Nanobody design against a bacterial four-helix bundle protein

The site on this bacterial four-helix bundle protein is mostly helical and crowded with charged side chains, with a few aliphatic and aromatic ones among them. Charged groups are comfortable in water, so a binder that covers them has to replace the hydrogen bonds it takes away. The binder here was a 120-residue nanobody, numbered sequentially along the chain rather than by an antibody scheme. All structures and effects on binding came from computer prediction, and none was measured.

Target sequence: MVTRFEDLVCWQEATSLAVEIYAVSRNGNFRQDFGFRDQLRRSAVSIASNIAEGKERETVPEFIRYLYIAKGSAGELKTQIIIAQQIGYVEQDCAKNLRQRVEKVSAMLGALIKTLKRK

Starting nanobody: QVKLQQSGGGLVQPGGSLRLSCAASESISPFNSIGWYRQAPGNQRELVATIPRDDNPDYADSVKGRFTISRDNAKNTVYLQMNNLEPGDTAVYYCNLLRRDGGGDKYDYWGQGTQVTVSS

In silico complex, binder last:
Amino acid sequence: MVTRFEDLVCWQEATSLAVEIYAVSRNGNFRQDFGFRDQLRRSAVSIASNIAEGKERETVPEFIRYLYIAKGSAGELKTQIIIAQQIGYVEQDCAKNLRQRVEKVSAMLGALIKTLKRK
Amino acid sequence: QVKLQQSGGGLVQPGGSLRLSCAASESISPFNSIGWYRQAPGNQRELVATIPRDDNPDYADSVKGRFTISRDNAKNTVYLQMNNLEPGDTAVYYCNLLRRDGGGDKYDYWGQGTQVTVSS
């Protein structure tokens, strides 16, 4: 039984993804676009943060509620990665890798929600 | 600042029905999650029903099959239909709207509370 949010694979993947987003956005074209860079980083952190907050709640319905919020943040991040590629801030191969990672986290969240609703 | 005005509570006999309403001062379409909580005296506040933006609702086990959460975006109103009420449903009910911005900040808004009393 998973007792801590740190033991959730979706949290681990979301946290790792947020770290990569910080690395990708540290230099280059992001340096002068503070607003977009900040928005990208906050969306990435929000995924992991909402997973953690949901797990800290006492009931399954509360956990599900926050997992849906985290899934929404994943959608925002994916959109921002697509925009970043199209405006030339992120190379095609890097953007593809980041999109695949966001999609994986989103799928993990969806699967977890489905499992929690079956109880 | 979104203001929430609740209505529809009251006293009902076991087996009865009530419909709670929660009218928002602004559009409810942007909200990521809409929920109903209840709190009986001496107890912690409990989420009993929630509906995310994709309209896939979820319920506490204690109310499944008896309560239905819904929303009407045109009227900026959230509803909780409560059927087959039991004395254990006696509580103050609160609506809660939650919105997240793109930066991870969360904004939640609470209604003033509506008393529901189920007694013989």
């Amino acid at each position: 039984m998973v007792t801590r949010f740190e033991d959730l694979v979706c949290w681990q993947e979301a946290t790792s993804l947020a770290v990569e987003i910080y690395a990708v956005s540290r230099n280059g074209n992001f340096r002068q676009d503070f607003g977009f860079r900040d928005q990208l980083r906050r969306s990435a952190v929000s995924i992991a943060s909402n997973i953690a907050e949901g797990k800290e709640r006492e009931t399954v319905p509360e956990f599900i509620r926050y997992l849906y919020i985290a899934k929404g943040s994943a959608g925002e991040l994916k959109t921002q990665i697509i925009i970043a590629q199209q405006i030339g801030y992120v190379e095609q191969d890097c953007a593809k890798n980041l999109r695949q990672r966001v999609e994986k986290v989103s799928a993990m969240l969806g699967a977890l929600i489905k499992t929690l609703k079956r109880k | 600042q979104v203001k929430l005005q609740q209505s529809g509570g009251g006293l009902v006999q076991p087996g009865g029905s009530l419909r709670l309403s929660c009218a928002a001062s602004e559009s409810i379409s942007p909200f990521n999650s809409i929920g109903w909580y209840r709190q009986a005296p001496g107890n912690q506040r409990e989420l009993v029903a929630t509906i995310p933006r994709d309209d896939n609702p979820d319920y506490a086990d204690s109310v499944k099959g008896r309560f239905t959460i819904s929303r009407d975006n045109a009227k900026n109103t959230v509803y909780l239909q409560m059927n087959n009420l039991e004395p254990g449903d006696t509580a103050v009910y609160y609506c809660n709207l939650l919105r997240r911005d793109g930066g991870g900040d969360k904004y939640d808004y609470w209604g003033q509370g509506t008393q529901v009393t189920v007694s013989s």

Each candidate was made from the best design so far, called the reference, and compared with it. Every mutation was in the binder. The starting design could not be placed reliably on the target, so its residues had no dependable contacts.

The first candidate, N96W+K106W, put two tryptophans into CDR3 in place of an amide and a positive charge. The predicted verdict on binding was that it worsened. The extra aromatic surface brought no reliable pose, leaving no contacts to explain the decline.

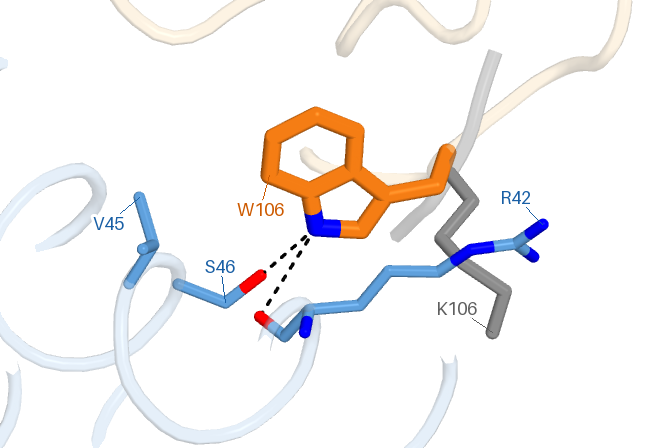
K106W near target Arg42, Val45 and Ser46, with the old binder laid onto the new pose; in all close-ups the old side chain is gray, the new one orange and the target's residues blue. In every panel, a dashed line is a polar contact in that particular model; the text counts only contacts that most of the models share.

S33Y+L97M enlarged a small hydroxyl side chain in CDR1 and replaced a branched CDR3 residue with a flexible one. Modelled binding after the change was weaker. The placement stayed uncertain, and neither mutation could be singled out.

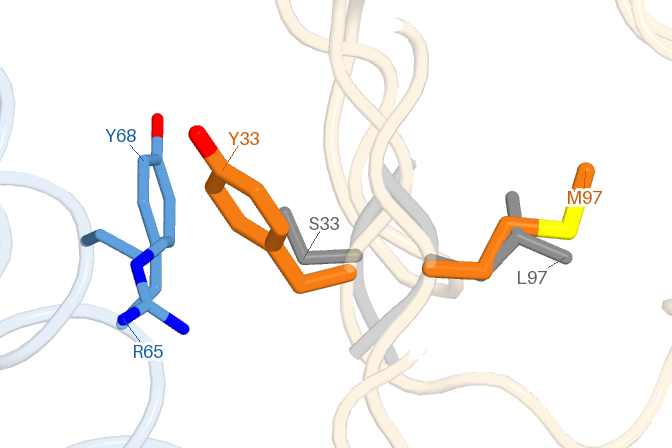
S33Y+L97M with target Arg65 and Tyr68, the old binder overlaid on the new pose.

G35N added an amide side chain at a CDR1 glycine. Predicted affinity diminished relative to the reference. The pose remained unsettled, but this lone mutation suggested that position 35 either lacked room for asparagine or needed glycine's backbone freedom.

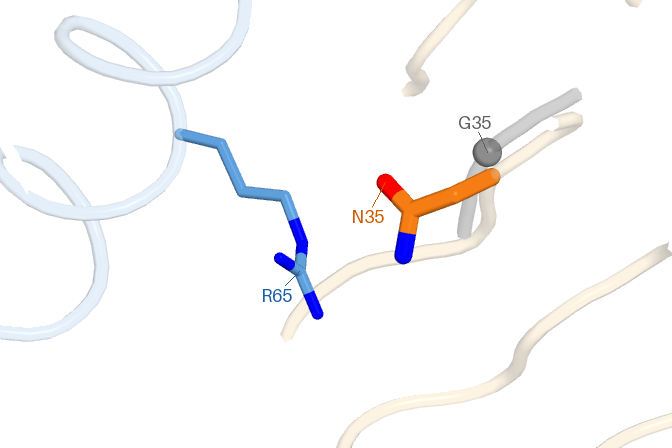
G35N beside target Arg65.

G35D+R100N put an acid at the same glycine and removed a positive charge from CDR3. The computed verdict was worse binding. No dependable pose emerged, and the cost could have come from either position.

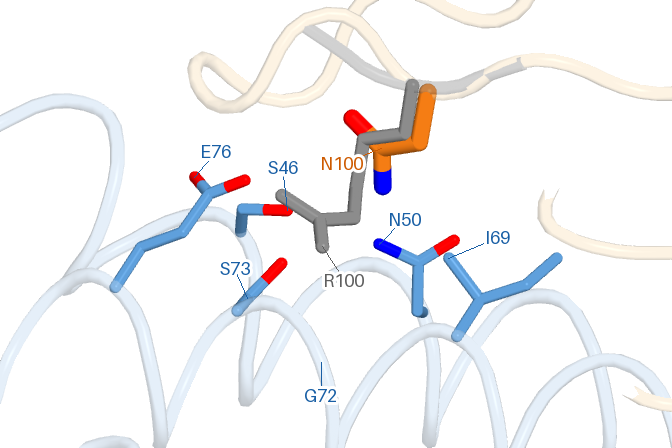
R100N among target Ser46, Asn50, Ile69 and Glu76.

N96K+G102K added two positive charges to CDR3. Binding was then predicted to be weaker. Although the target offered glutamates as possible partners, the binder still found no consistent placement.

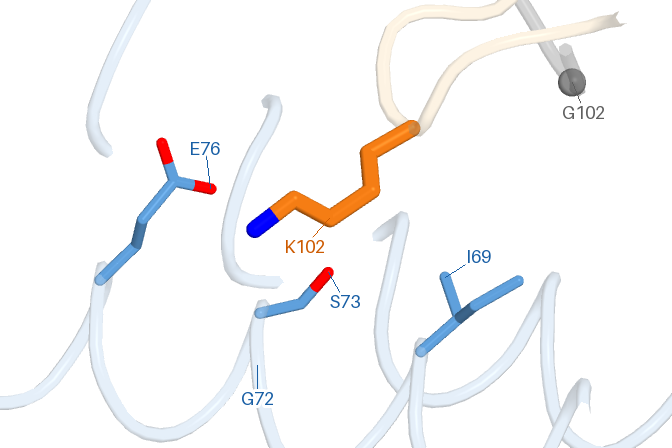
G102K near target Ile69, Ser73 and Glu76, with the old binder overlaid on the new pose.

G102E placed a negative charge at that same CDR3 glycine, with no other change. Modelled affinity fell below the reference. A carboxylate there appeared unfavorable, though the pose was too uncertain to show why.

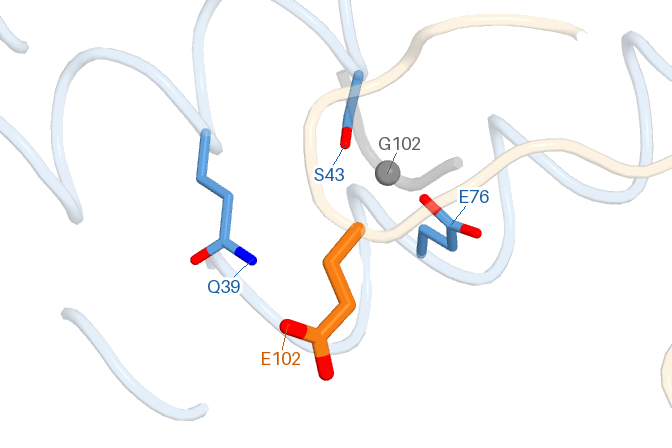
G102E with target Gln39, Ser43 and Glu76.

N32W exchanged a small CDR1 amide for a large indole ring. The predicted verdict was that binding held about steady. The ring seemed tolerated, but it did not settle the pose, and the starting design remained the reference.

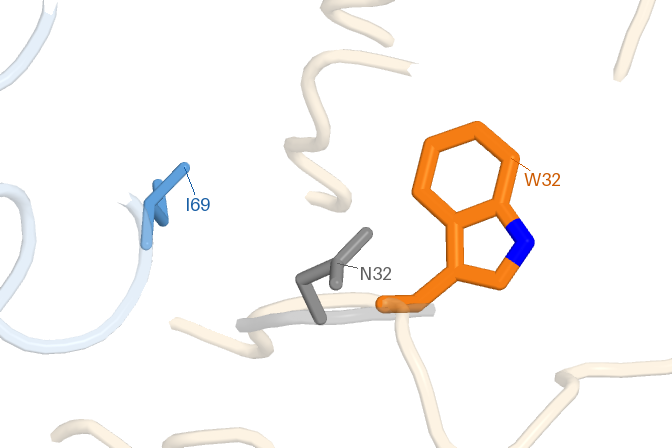
N32W beside target Ile69.

S33N+G102E combined the glutamate at 102 with a serine-to-amide change in CDR1. Computed binding was weaker, again without a trustworthy pose. G102E had already been unfavorable alone, so this said little about Asn33.

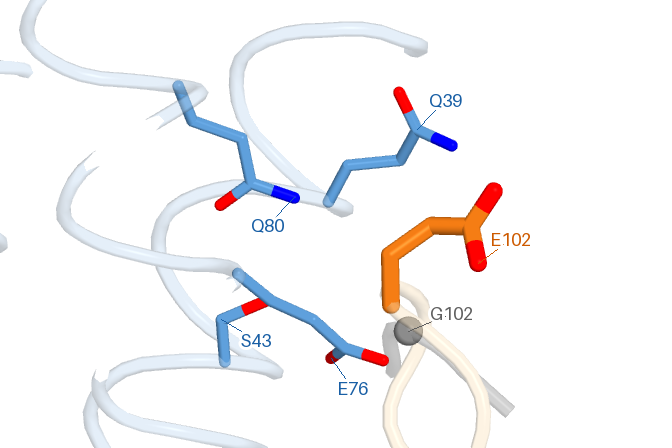
G102E with target Gln39, Ser43, Glu76 and Gln80.

N32L+Y59W made one position in CDR1 and one in CDR2 more hydrophobic. Predicted affinity declined from the reference. The binder's placement remained doubtful, so the loss could not be traced to a contact.

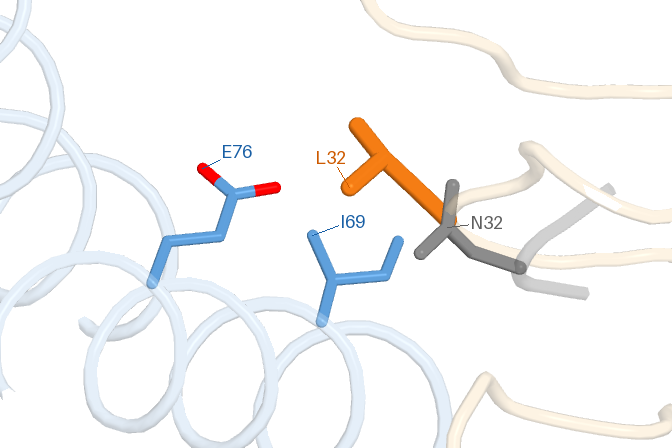
N32L near target Ile69 and Glu76.

G104E+D108E added one acid to CDR3 and lengthened another, at positions that likewise had no dependable contacts. The modelled verdict was improved binding, and this candidate became the reference. The binder now had a pose from which contacts could be read, yet neither glutamate touched the target consistently. Replacing a glycine may have narrowed the shapes open to the loop, but the contacts did not explain the gain or divide it between the mutations.

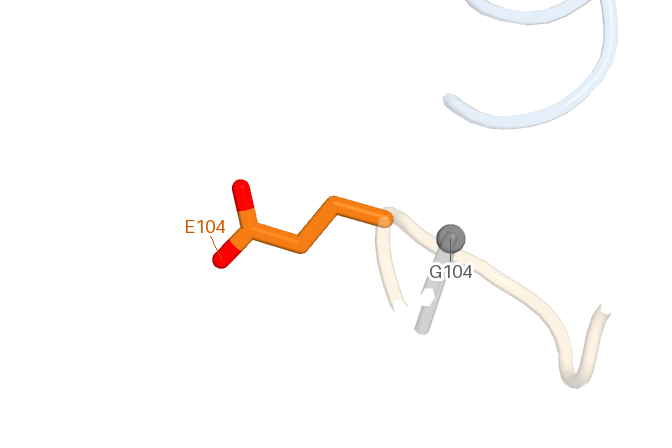
G104E with the old binder overlaid on the new pose and no target residue close enough to be drawn.

P57T+G102S changed CDR2 Pro57, which made a backbone hydrogen bond to target Lys117, and CDR3 Gly102, which grazed target Arg42 and Ser46. Predicted binding was stronger, and both mutations were carried forward. Thr57 kept the backbone bond, while Ser102 packed against Arg42 and hydrogen-bonded to target Glu76. A hydroxyl can donate a hydrogen bond to a carboxylate, whereas the glutamate tried earlier would be expected to repel it. That made Ser102 a plausible source of the gain, although Thr57 may have contributed.

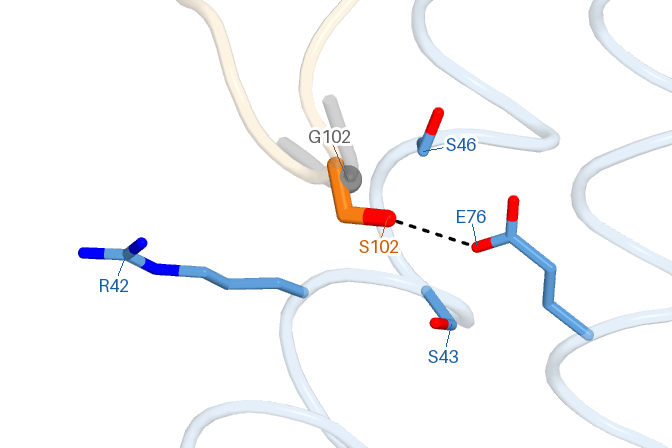
G102S with target Arg42, Ser43, Ser46 and Glu76.

N32F+S102W put aromatic rings in place of Asn32, which rested on target Ile69, and Ser102, with its contacts to Arg42 and Glu76. Computed affinity diminished against the reference. Phe32 made no lasting contact, and Trp102 lay against target Arg42 and Val45 without the bond to Glu76. Binder Pro52 gained packing on target Arg65, but Ser33 lost its own, Thr57 lost its bond to Lys117, and Asp58 came off target Ile64. Such scattered changes suggested that the binder had shifted to accommodate the rings.

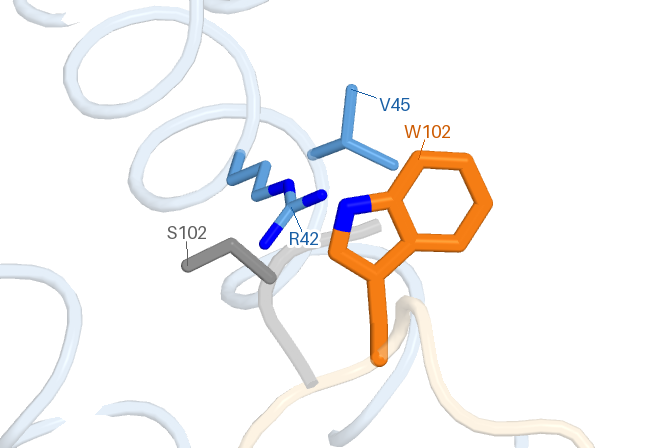
S102W against target Arg42 and Val45, with the old binder overlaid on the new pose.

P52N replaced a CDR2 proline that packed against target Tyr68. The predicted verdict was improved binding, making this the new reference. Asn52 only brushed Tyr68, so the gain belonged to this mutation but was not explained by its contacts. Removing proline's backbone constraint may have let CDR2 settle more comfortably.

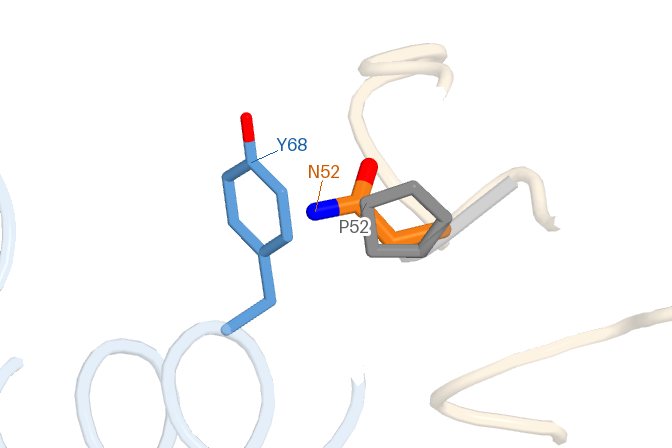
P52N beside target Tyr68.

D55G+G103S removed a CDR2 acid with no regular target contact and added a hydroxyl at a CDR3 glycine that lightly touched Arg42. Modelled binding was weaker. Gly55 stayed clear of the target, and Ser103 made a backbone hydrogen bond to Arg42. Binder Arg100 gained a hydrogen bond to target Asn50 but lost its packing on Ile69. The new bonds did not yield a net gain, perhaps because of that lost packing or because glycine loosened CDR2.

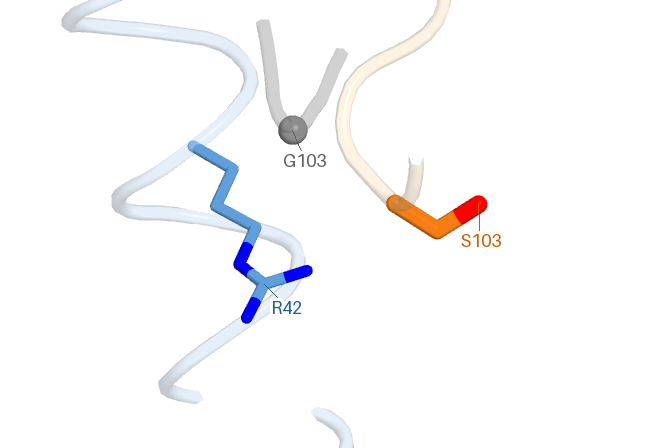
G103S beside target Arg42.

S29F+G103S paired the same change at Gly103 with one at CDR1 Ser29, which had no consistent target contact. Predicted affinity was roughly retained, and the reference stayed as it was. Neither new residue engaged the target steadily. Arg100 again bonded to Asn50, this time without leaving Ile69. The comparison hinted that D55G had been the costlier part of the previous candidate, though G103S was never tested alone.

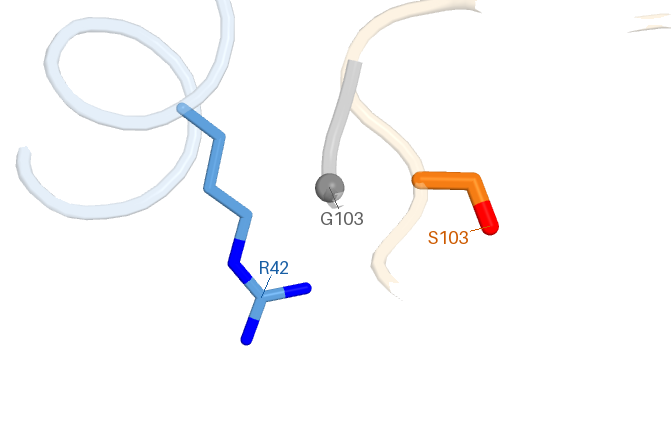
G103S with target Arg42.

N32Q+T50I lengthened Asn32, by now only in slight contact with Ile69, and removed the hydroxyl of CDR2 Thr50, which packed on Arg65. The computed verdict was that binding worsened sharply. Gln32 had no stable contact, while Ile50 still lay against Arg65. Binder Asn96 gained a backbone hydrogen bond to Arg65, and Arg100 lost its packing on Ile69. A larger, wholly nonpolar side chain may have suited the surroundings of the arginine poorly, but these modest contact changes did not account for so large a drop.

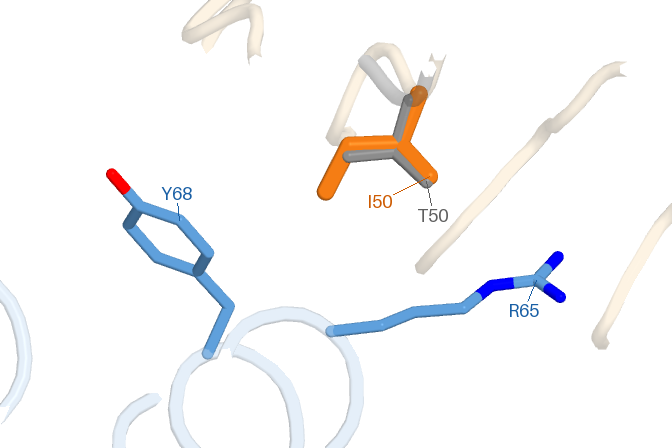
T50I with target Arg65 and Tyr68.

G35E+T57W changed Gly35, which just reached Arg65, and Thr57, whose backbone bonded to Lys117. Binding was predicted to be far weaker, and the reliable pose was lost. Glutamate might have seemed a natural partner for Arg65, but asparagine and aspartate at 35 had also appeared in poorer candidates. Together they suggested that the position had little room for a side chain, although the bulky Trp57 could have shared the blame here.

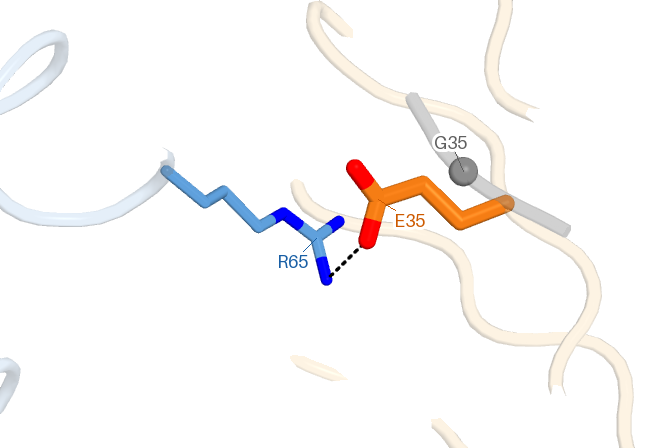
G35E beside target Arg65.

N32V+S102Y changed the lightly engaged Asn32 along with Ser102, which in this reference packed on Arg42 and Ser43 and hydrogen-bonded to Ser43 and Glu76. Modelled affinity stayed about level, and the mutations were not kept. Val32 packed on Ile69, and Tyr102 retained the Arg42 packing and the Glu76 bond. Binder Arg100 gave up Ile69 and its salt bridge with target Glu53 to pack against and pair with Glu76. Ser33 lost a backbone hydrogen bond to Arg65 while Asn96 gained one. Gains and losses seemed to cancel, and the contrast with tryptophan suggested that a bond to Glu76 mattered more at 102 than small size did.

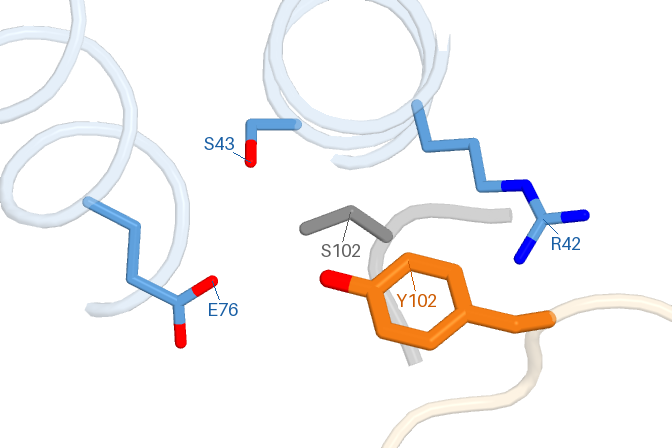
S102Y with target Arg42, Ser43 and Glu76, the old binder overlaid on the new pose.

N96T+L98F altered two CDR3 residues: Asn96 hydrogen-bonded to Arg65, and Leu98 packed against target Arg65, Tyr66 and Ile69. The predicted verdict was much worse binding. Thr96 scarcely reached Arg65, and Phe98 kept only Tyr66 and Ile69. Ser33 also lost its backbone bond to Arg65, and Arg100 traded Ile69 packing for a hydrogen bond to Asn50. Three binder residues thus loosened their hold on one arginine, a likely cause of the drop, though the two mutations could not be separated.

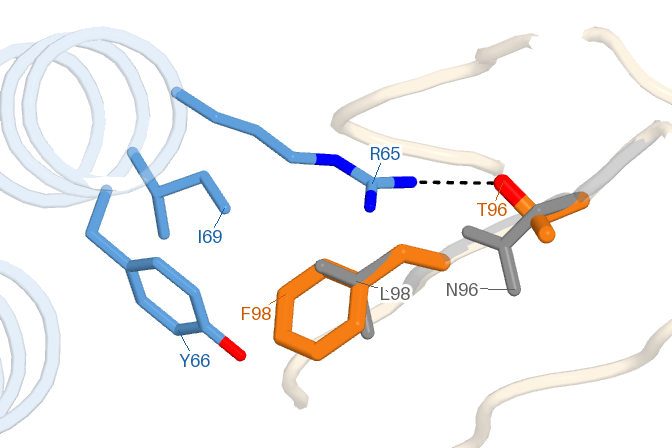
N96T+L98F with target Arg65, Tyr66 and Ile69.

The best design overall was the P52N candidate, carrying P52N+P57T+G102S+G104E+D108E. Its predicted binding was far better than that of the start, and its interface was modelled with moderate confidence.

Final nanobody: QVKLQQSGGGLVQPGGSLRLSCAASESISPFNSIGWYRQAPGNQRELVATINRDDNTDYADSVKGRFTISRDNAKNTVYLQMNNLEPGDTAVYYCNLLRRDSGEDKYEYWGQGTQVTVSS

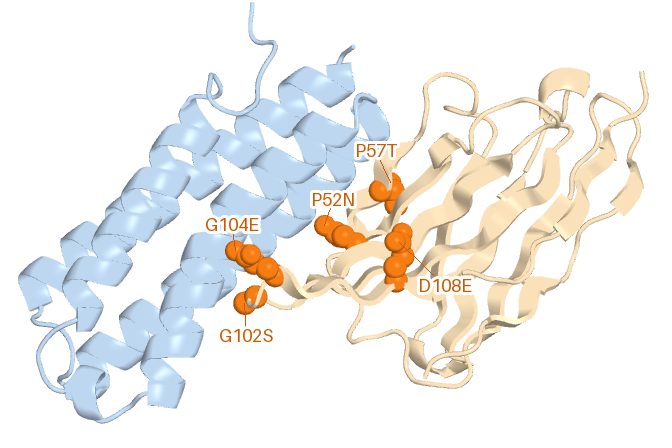
The whole final complex, with the target pale blue, the binder pale orange and side chains that differ from the start as orange spheres.

The predictions favored a binder built around target Arg65. Binder Ser33, Tyr37 and Asn96 hydrogen-bonded to it, while Leu47, Thr50 and Leu98 packed against it, giving polar partners and moderately sized packing groups to a side chain that is part charge and part hydrocarbon. Leu98 also covered target Tyr66 and Ile69. The framework extended this patch, with Tyr37 bonding to target Glu62 and Leu47 lying on Pro61 and Glu62. In CDR2, Asn56 rested on target Tyr68, Asp58 packed on Ile64 and Lys117, and position 57 bonded to Lys117 through its backbone.

In CDR3, the models favored a hydroxyl at 102 within reach of target Glu76 and a long positive side chain at 100, where arginine paired with Glu53 and packed on Ile69. Binder Lys106 also paired with Glu53, though it sat close to the like charge of target Arg57. Asparagine was preferred to proline at 52, and the glutamates at 104 and 108 helped as a pair without steady contacts. The predictions argued against replacing Gly35 with an amide or acid, putting an acid at 102, or disturbing the residues around Arg65, though much of that evidence came from paired mutations. No candidate that added a large aromatic ring improved predicted binding.